# Reading the interface of a minibinder against a YigZ family protein

The target, a YigZ family protein from Lactobacillaceae: MYLTISQNVFTQELIIKKSRFITHLARIHNEAEAQAFIAQIRKEHYRANHNVFAYVLGDNDEIQRMSDDGEPSGTAGVPILEVLKKNQVHDVVAVVTRYFGGIKLGAGGLIRAYAGAPADTLANVGLVERILQRELHFTIGYNLIDKVQYWLSEHQPSTPTINYTDQVELTIAVTDSEVAAVQNALTNLTQGQIKFTLGDEIFAERPYNE

The starting design, a 65-residue minibinder: MVNELPYRVGDDNGEIKSSDGYFYRWYIKDDILYMSEAKKGDESSEEVILKIPKEDYKEFLELVR

Predicted starting complex, target first:
């Protein structure tokens, strides 16, 4: 399970000491996607004084990149990256576009603005939990469908996919920690008249309320 | 790296491991926020690049703590 932003792309503008700070957030799956998004924003905002970025990739943040894009070293990219890490978001790129408004901020003012803008933007877009699940396929006889569907309605939050052939074929999504328990419960419920196959990994998303 | 500093890990310090061959640390000592830059694998290359007084870093710290 990991956190990400609730939308694929989200943009917000804040005004700080007359400068415009436009935060662009996007979900990414690899560095190529991150770089493509950064290039897109830099093309769109080519007249801006700065298009600063940071991104994190991987389950342990093993890929971390940032740029100050002409701001003083350490004043922009590091604050943005720290905000992403504090919020525990993964596989996200943040680009902060600055149009200078005539008031110099100094190094302290810059680290405050480049942390504040993405922090506020993350709060506004909201986060979701991405929960790794595995498809569990199983087959039962028609005489068992009502019993099994009732059990699933009591113990599983998602609706099963059902395919009717000469038998009833069902697919549910469960976490890896649930697989054995669900298999055992369904085996007991059907007196062993069931056959399982593990399928693909998929992600479920639910709102993160914190 | 963060564990080698005289300060508690987490609240008043941070470390950024950049994949491009550098890492950054920030920490607070005597009401000054220090930020340093070093080459990966070469701790002797670490240099302080920013010193920020308390009045200028307190809001940043609240956002990243």

The site on the target has a hydrophobic middle, where the helical residues V78, P79, L81, I111 and A115 lie beside a loop of small residues, S73 to T75. Around it are a strand carrying Q64, R65 and M66, and the charged side chains of E82, K85, K86 and R112. The binder meets this surface with a loop, three strands and a C-terminal helix. Both chains have an R65, so watch which one is meant.

The structures and binding outcomes here are all computed predictions, not experimental measurements. Each step makes one or more substitutions in the binder and is compared with the reference, meaning the best design up to that point.

## The middle strand and the binder loop

Step 1 is M35L, in the binder's second strand, where methionine rests against target G74 and V78. The calculation disfavors it, and the starting design remains the reference. The variant has no reliable placement on the target, so there are no new contacts to read. Leucine is also hydrophobic, which suggests a problem of shape: a slim, flexible methionine may lie against a glycine more easily than a branched side chain can.

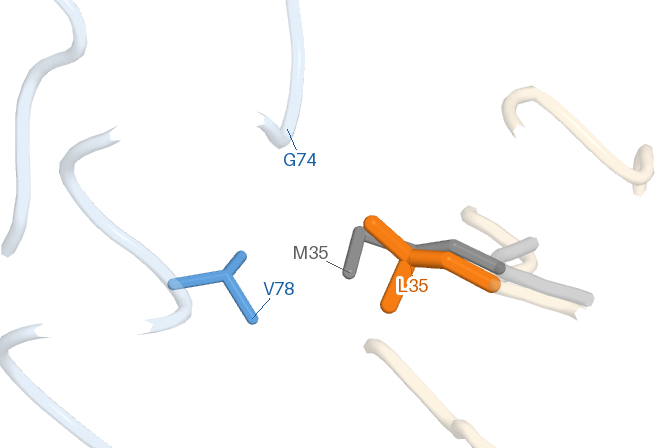
M35L beside target G74 and V78, with the old side chain in gray, the new one in orange and target residues in blue. Throughout, dashed lines are the polar contacts of just the one model drawn; the text counts only contacts that most of the models share.

Step 2, K17E, reverses the charge of a binder loop residue that only grazes target Q64. Predicted affinity rises, and K17E is carried forward. E17 itself makes just light contact with target Q64, R65 and M66, but its surroundings adjust. Binder S18 now lies against target M66, binder S19 trades its hydrogen bonding with target Q64 for the M66 backbone, and binder Y24 reaches target G74. An acid plausibly suits the neighborhood of target R65 better than a lysine does.

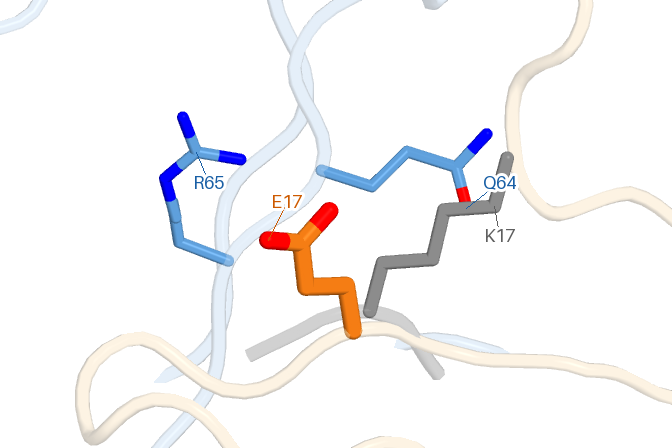
K17E near target Q64 and R65, with the old binder overlaid on the new pose.

## The helix and the strands beside it

Step 3 combines E17Q/L50K/F60R. In the reference, E17 brushes the target's Q64 to M66 strand, L50 in the third strand covers target G74 and T75, and F60 in the helix sits among target P79, I111 and A115. The result is a large predicted loss, and the set is dropped. No dependable complex emerges. Putting positive charges where hydrophobic side chains were packed is a likely cause, though the three effects cannot be separated.

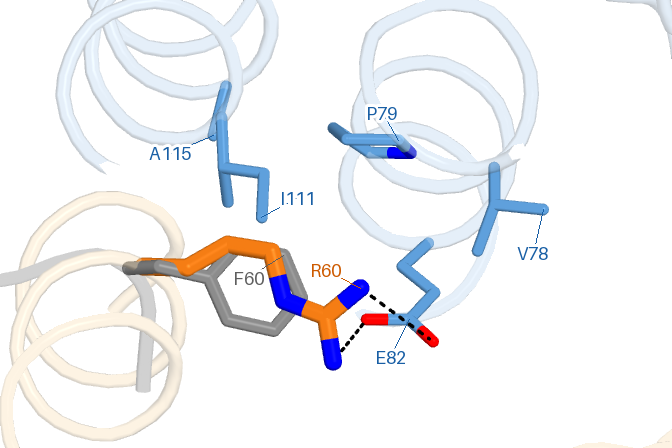
F60R with target V78, P79, E82, I111 and A115.

Step 4 is L50A/D56S/L63Q. Besides L50 over target G74 and T75, it changes two helix residues: D56, which skims target G108 and R112, and L63, which leans on target A115. By the model, this variant is less likely to bind, so the reference stands. The binder docks differently, with A50 on target V78 and S56 near target S73. Its Q63 meets target P72, G106 and A107, hydrogen bonding to A107 backbone to backbone. Removing two leucines may leave too little hydrophobic surface to hold the earlier orientation.

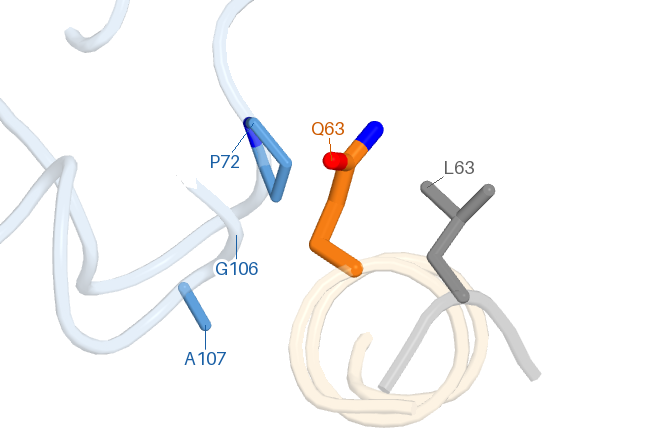
L63Q with target P72, G106 and A107, the old binder superposed on the new pose.

Step 5, E59D, shortens a binder helix residue that lies along target R112 and forms a salt bridge with it. Predicted affinity falls sharply, and E59 stays. The model cannot place the variant with any certainty. Since the charge is unchanged, the missing methylene may matter for reach, and aspartate is also a poorer helix former than glutamate.

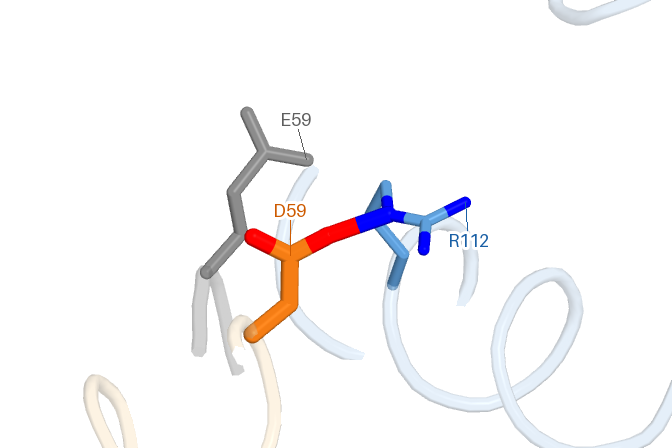
E59D next to target R112.

## The loop and the sheet face

Step 6 makes E15S/E17S/M35V. Binder E15 has glancing contacts with target Q64, E82 and K85, E17 has similar ones with the target strand, and M35 presses on target G74 and V78. The calculation strongly disfavors the combination, which is discarded without yielding a trustworthy pose. Valine is another branched replacement for M35, consistent with step 1, but losing the loop's acids could contribute too.

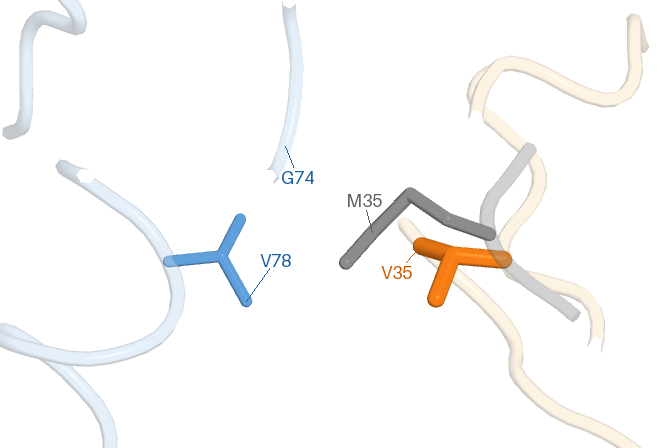
M35V with target G74 and V78.

Step 7 is N13D, at a binder loop position with no consistent target contact. Predicted binding is essentially unchanged, and the reference keeps its asparagine. The aspartate finds no steady partner either, which fits a side chain facing solvent in this version of the loop.

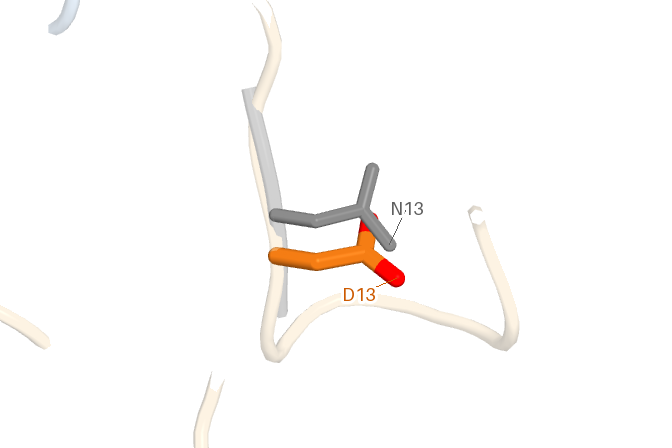
N13D, with no target residue near enough to draw.

Step 8, W26N, changes the binder's first strand, where tryptophan both lies against target E82 and hydrogen bonds to it. The substitution is predicted to diminish binding and is not kept. Its bound arrangement is too uncertain to interpret. Asparagine can donate a hydrogen bond as well, but it probably lacks the reach and broad packing surface of the indole ring.

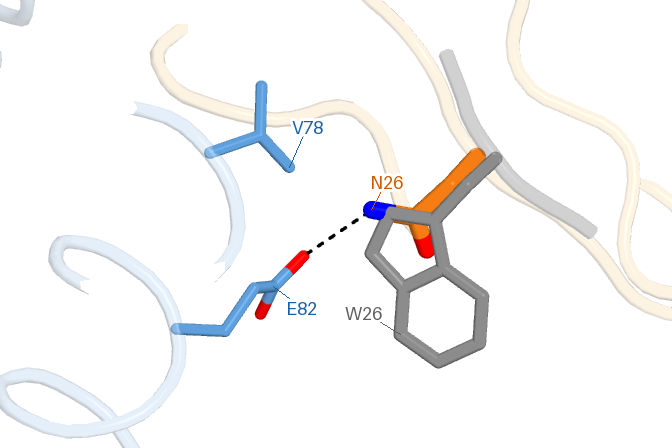
W26N beside target V78 and E82.

Step 9 groups three loop substitutions, N13D/E15K/S18G. Beforehand, N13 has no regular partner, E15 lightly touches target Q64, E82 and K85, and S18 rests on target M66. This is a predicted gain, and all three enter the reference. D13 still has no steady contact, while K15 grazes target Q64 and G18 grazes target M66.

The clearer change is at binder E17, which gains a salt bridge to target R65 and a backbone hydrogen bond with target M66, as binder S19 loses its bond to that backbone. Glycine's flexibility may help the loop align with the target strand. N13D alone was neutral, but this step cannot assign the gain to any one substitution.

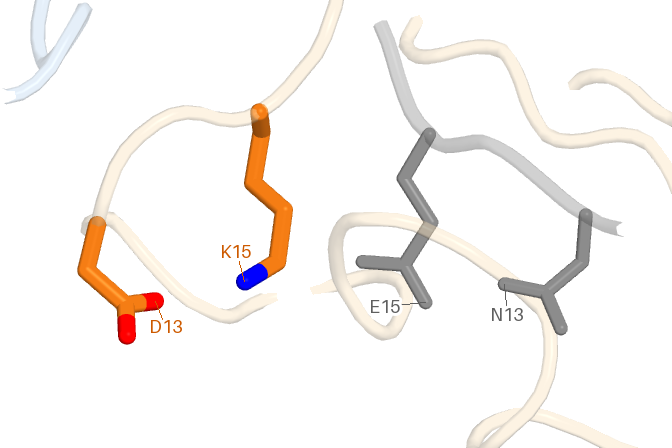
E15K and N13D, with the old binder overlaid on the new pose and no target residue within drawing range.

## The rim and the hydrophobic center

Step 10 is D12N/K51E/R65A. Neither D12 in the loop nor K51 in the third strand has a lasting target contact, and the binder's terminal R65 hydrogen bonds through its backbone to target K86. The calculation favors the trio, which becomes the reference. N12 and E51 remain unengaged and A65 keeps the backbone bond, so the contacts do not explain the gain.

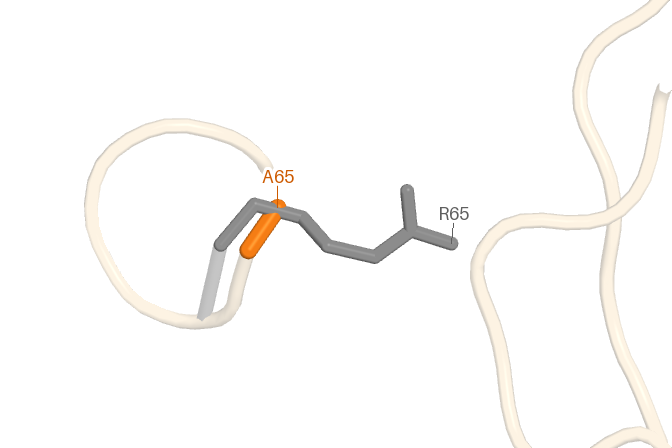
Binder R65A, with no target residue close enough to show.

Step 11, L50I, swaps the leucine over target G74 and T75 for its isomer. The variant is much less likely to bind, by the model, and leucine is retained. I50 keeps target G74 but loses T75. Farther away, binder I16 picks up target E82, while binder E17 loses its backbone bonds to target Q64 and M66 and its packing against target R65. Branching next to the backbone may fit poorly against this target loop, with effects that spread across the interface.

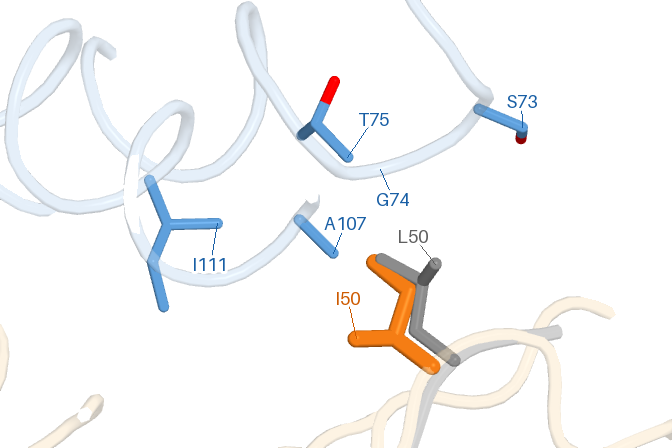
L50I with target S73, G74, T75, A107 and I111.

Step 12 is I16S, at a binder loop residue nestled against target Q64, V78 and L81. Predicted affinity drops, so I16 stays. Serine makes only faint contact with target Q64, M66 and L81 and no longer reaches V78. It is probably too small and polar to anchor the loop on this largely hydrophobic patch.

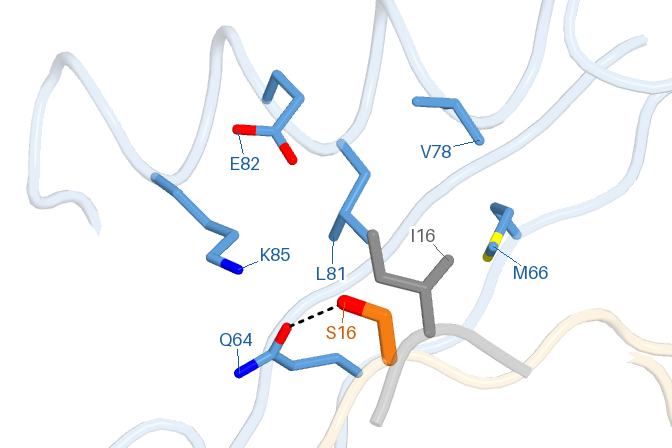
I16S among target Q64, M66, V78, L81, E82 and K85.

Step 13, A65R, returns arginine to the binder's last position, where alanine's backbone bonds to target K86. It is predicted to boost binding and is carried forward. That backbone bond persists, and binder D13 gains a salt bridge to target K85. The arginine side chain shows no new contact, so its effect may be indirect. The result also suggests that the gain in step 10 came from D12N, K51E or both.

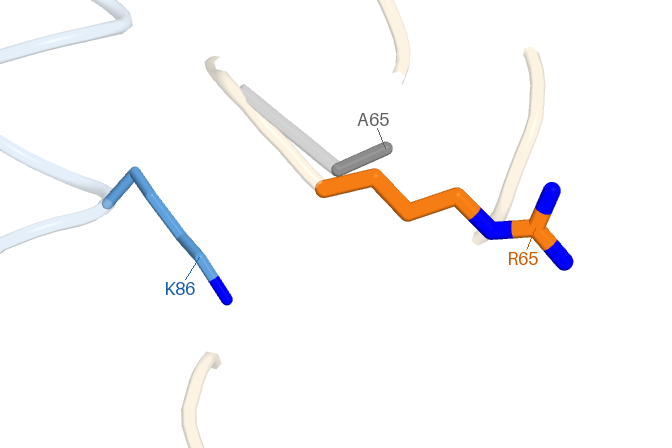
Binder A65R next to target K86.

## The target's strand and charged border

Step 14 makes E17Q/D56G/R65N. By now, binder E17 pairs its backbone with target Q64 and M66, and both packs against and forms a salt bridge with target R65. Binder D56 holds target R112 through a salt bridge and a backbone hydrogen bond, and binder R65 bonds to target K86. A large predicted loss leaves the reference in place, and no credible pose is found. The substitutions remove acidic partners for both target arginines, and glycine may also loosen the helix.

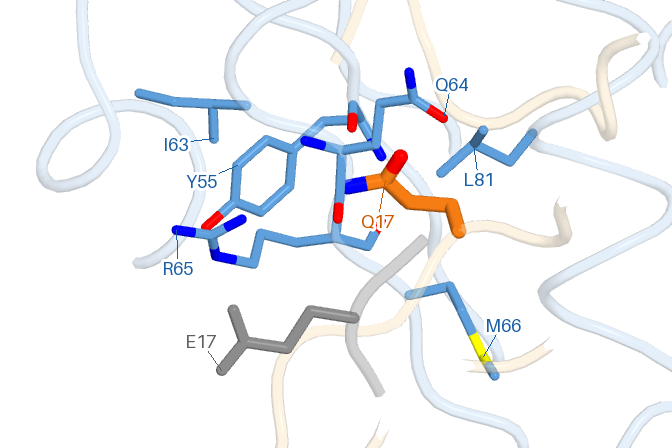
E17Q with target Y55, I63, Q64, R65, M66 and L81, the variant superposed on the earlier design's pose.

Step 15 is G18F, where the loop glycine makes only slight contact with target M66. The calculation heavily disfavors it, and glycine remains. F18 packs against target Q64, R65, M66 and L81, and the binder shifts, bringing its I16 onto target E82 and its I52 onto target G108. Meanwhile binder D13 loses target Q64 and K85, and binder K15 leaves Q64. The ring seems to make room for itself by displacing the loop, so added packing at one position can be a poor trade.

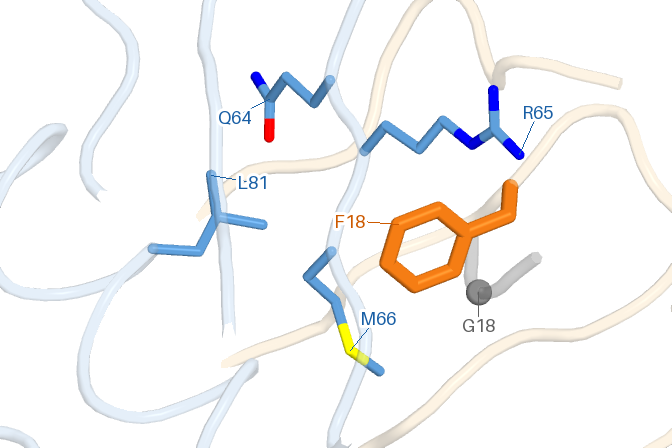
G18F with target Q64, R65, M66 and L81, the old binder overlaid on the new pose.

Step 16 combines E17A/S19A/Y24M. E17 is paired with the target strand, S19 hydrogen bonds to the backbone of target M66, and Y24 in the first strand covers target M66, G74 and V78. Predicted affinity falls steeply, and none is kept. A17 and A19 hardly touch the strand, and binder D13 and K15 lose their contacts too. M24 retains the tyrosine's partners and adds target S73. That points toward the loosened loop as the cause, although the missing aromatic ring may also matter.

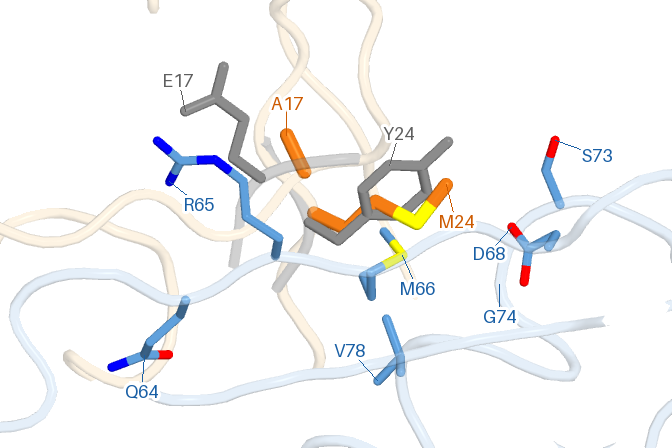
Y24M and E17A with target Q64, R65, M66, D68, S73, G74 and V78.

Step 17 is E17H/E59A/F60M. It alters binder E17 beside the target strand, E59 against target R112, and F60 among target P79, I111 and A115. By the model, binding becomes far less likely, and the reference is unchanged. There is no well-defined complex to inspect. Methionine keeps position 60 hydrophobic but may not fill the space as a ring does, and two acids near target arginines disappear at the same time.

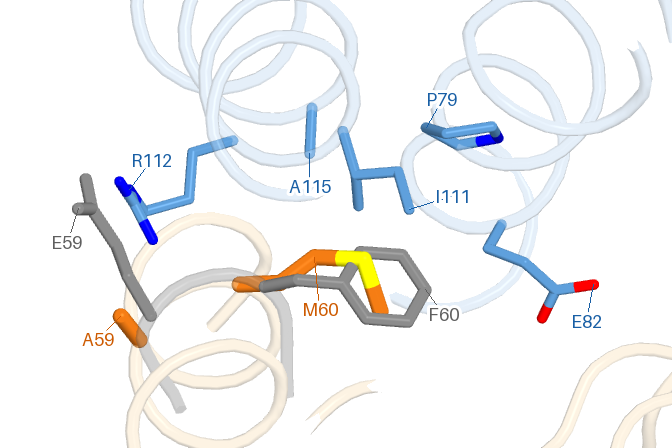
F60M and E59A with target P79, E82, I111, R112 and A115.

Step 18 makes K15S/E17M/W26R. In the reference, K15 lies against target Q64, E17 engages target Q64 to M66, and W26 packs and hydrogen bonds with target E82. The set is predicted to diminish binding greatly and is rejected. R26 stays against target E82 and forms a salt bridge, while binder I16 and I52 gain target E82 and G108, respectively. However, S15 has no steady contact, M17 merely grazes target Q64, binder D13 loses its partners, and binder S19 loses its backbone pairing with target M66. The new salt bridge apparently cannot make up for a disengaged loop.

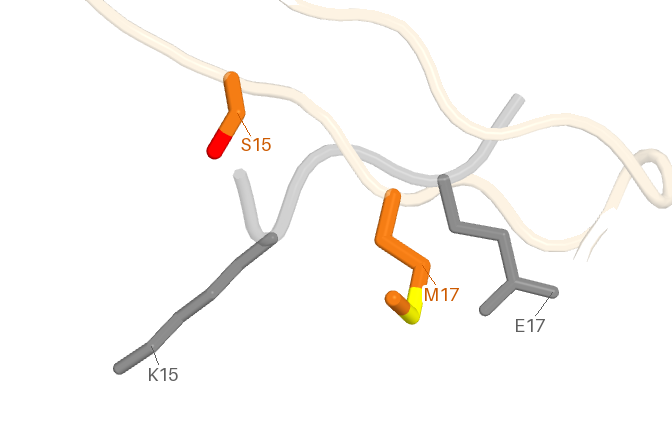
E17M and K15S, with the old binder superposed on the new pose and no target residue near enough to draw.

## The whole interface

The best design is the reference from step 13. It carries D12N/N13D/E15K/K17E/S18G/K51E, has a confidently modeled interface, and is predicted to be far more likely to bind than the starting design.

Its sequence: MVNELPYRVGDNDGKIEGSDGYFYRWYIKDDILYMSEAKKGDESSEEVILEIPKEDYKEFLELVR

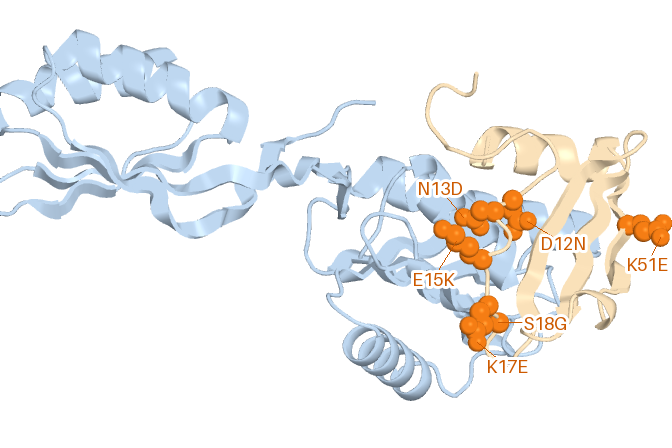
The final complex, with the target in pale blue, the binder in pale orange and side chains that differ from the start as orange spheres.

The predictions favor a binder that covers the target's hydrophobic middle with closely fitting side chains. Here that means I16 on target V78 and L81, Y24 and M35 on target G74 and V78, L50 on target G74 and T75, and F60 among target P79, I111 and A115, with W26 against target E82. Single substitutions support a substantial hydrophobe at binder position 16, a large hydrogen-bonding ring at 26, methionine at 35 and leucine at 50. The evidence for Y24, F60 and L63 comes only from their contacts and from combined changes.

Around that center, the calculation favors a loop that pairs its backbone with the target strand through binder positions 17 and 19, with a small residue at 18. It also favors acids facing the target's basic residues: E17 for target R65, a full-length glutamate at 59 for target R112 and, less certainly, D56 for R112 and D13 for K85. The predictions argue against charged or small polar residues in the hydrophobic center, bulk at binder position 18, and assuming that conservative swaps such as M35L, L50I or E59D are harmless.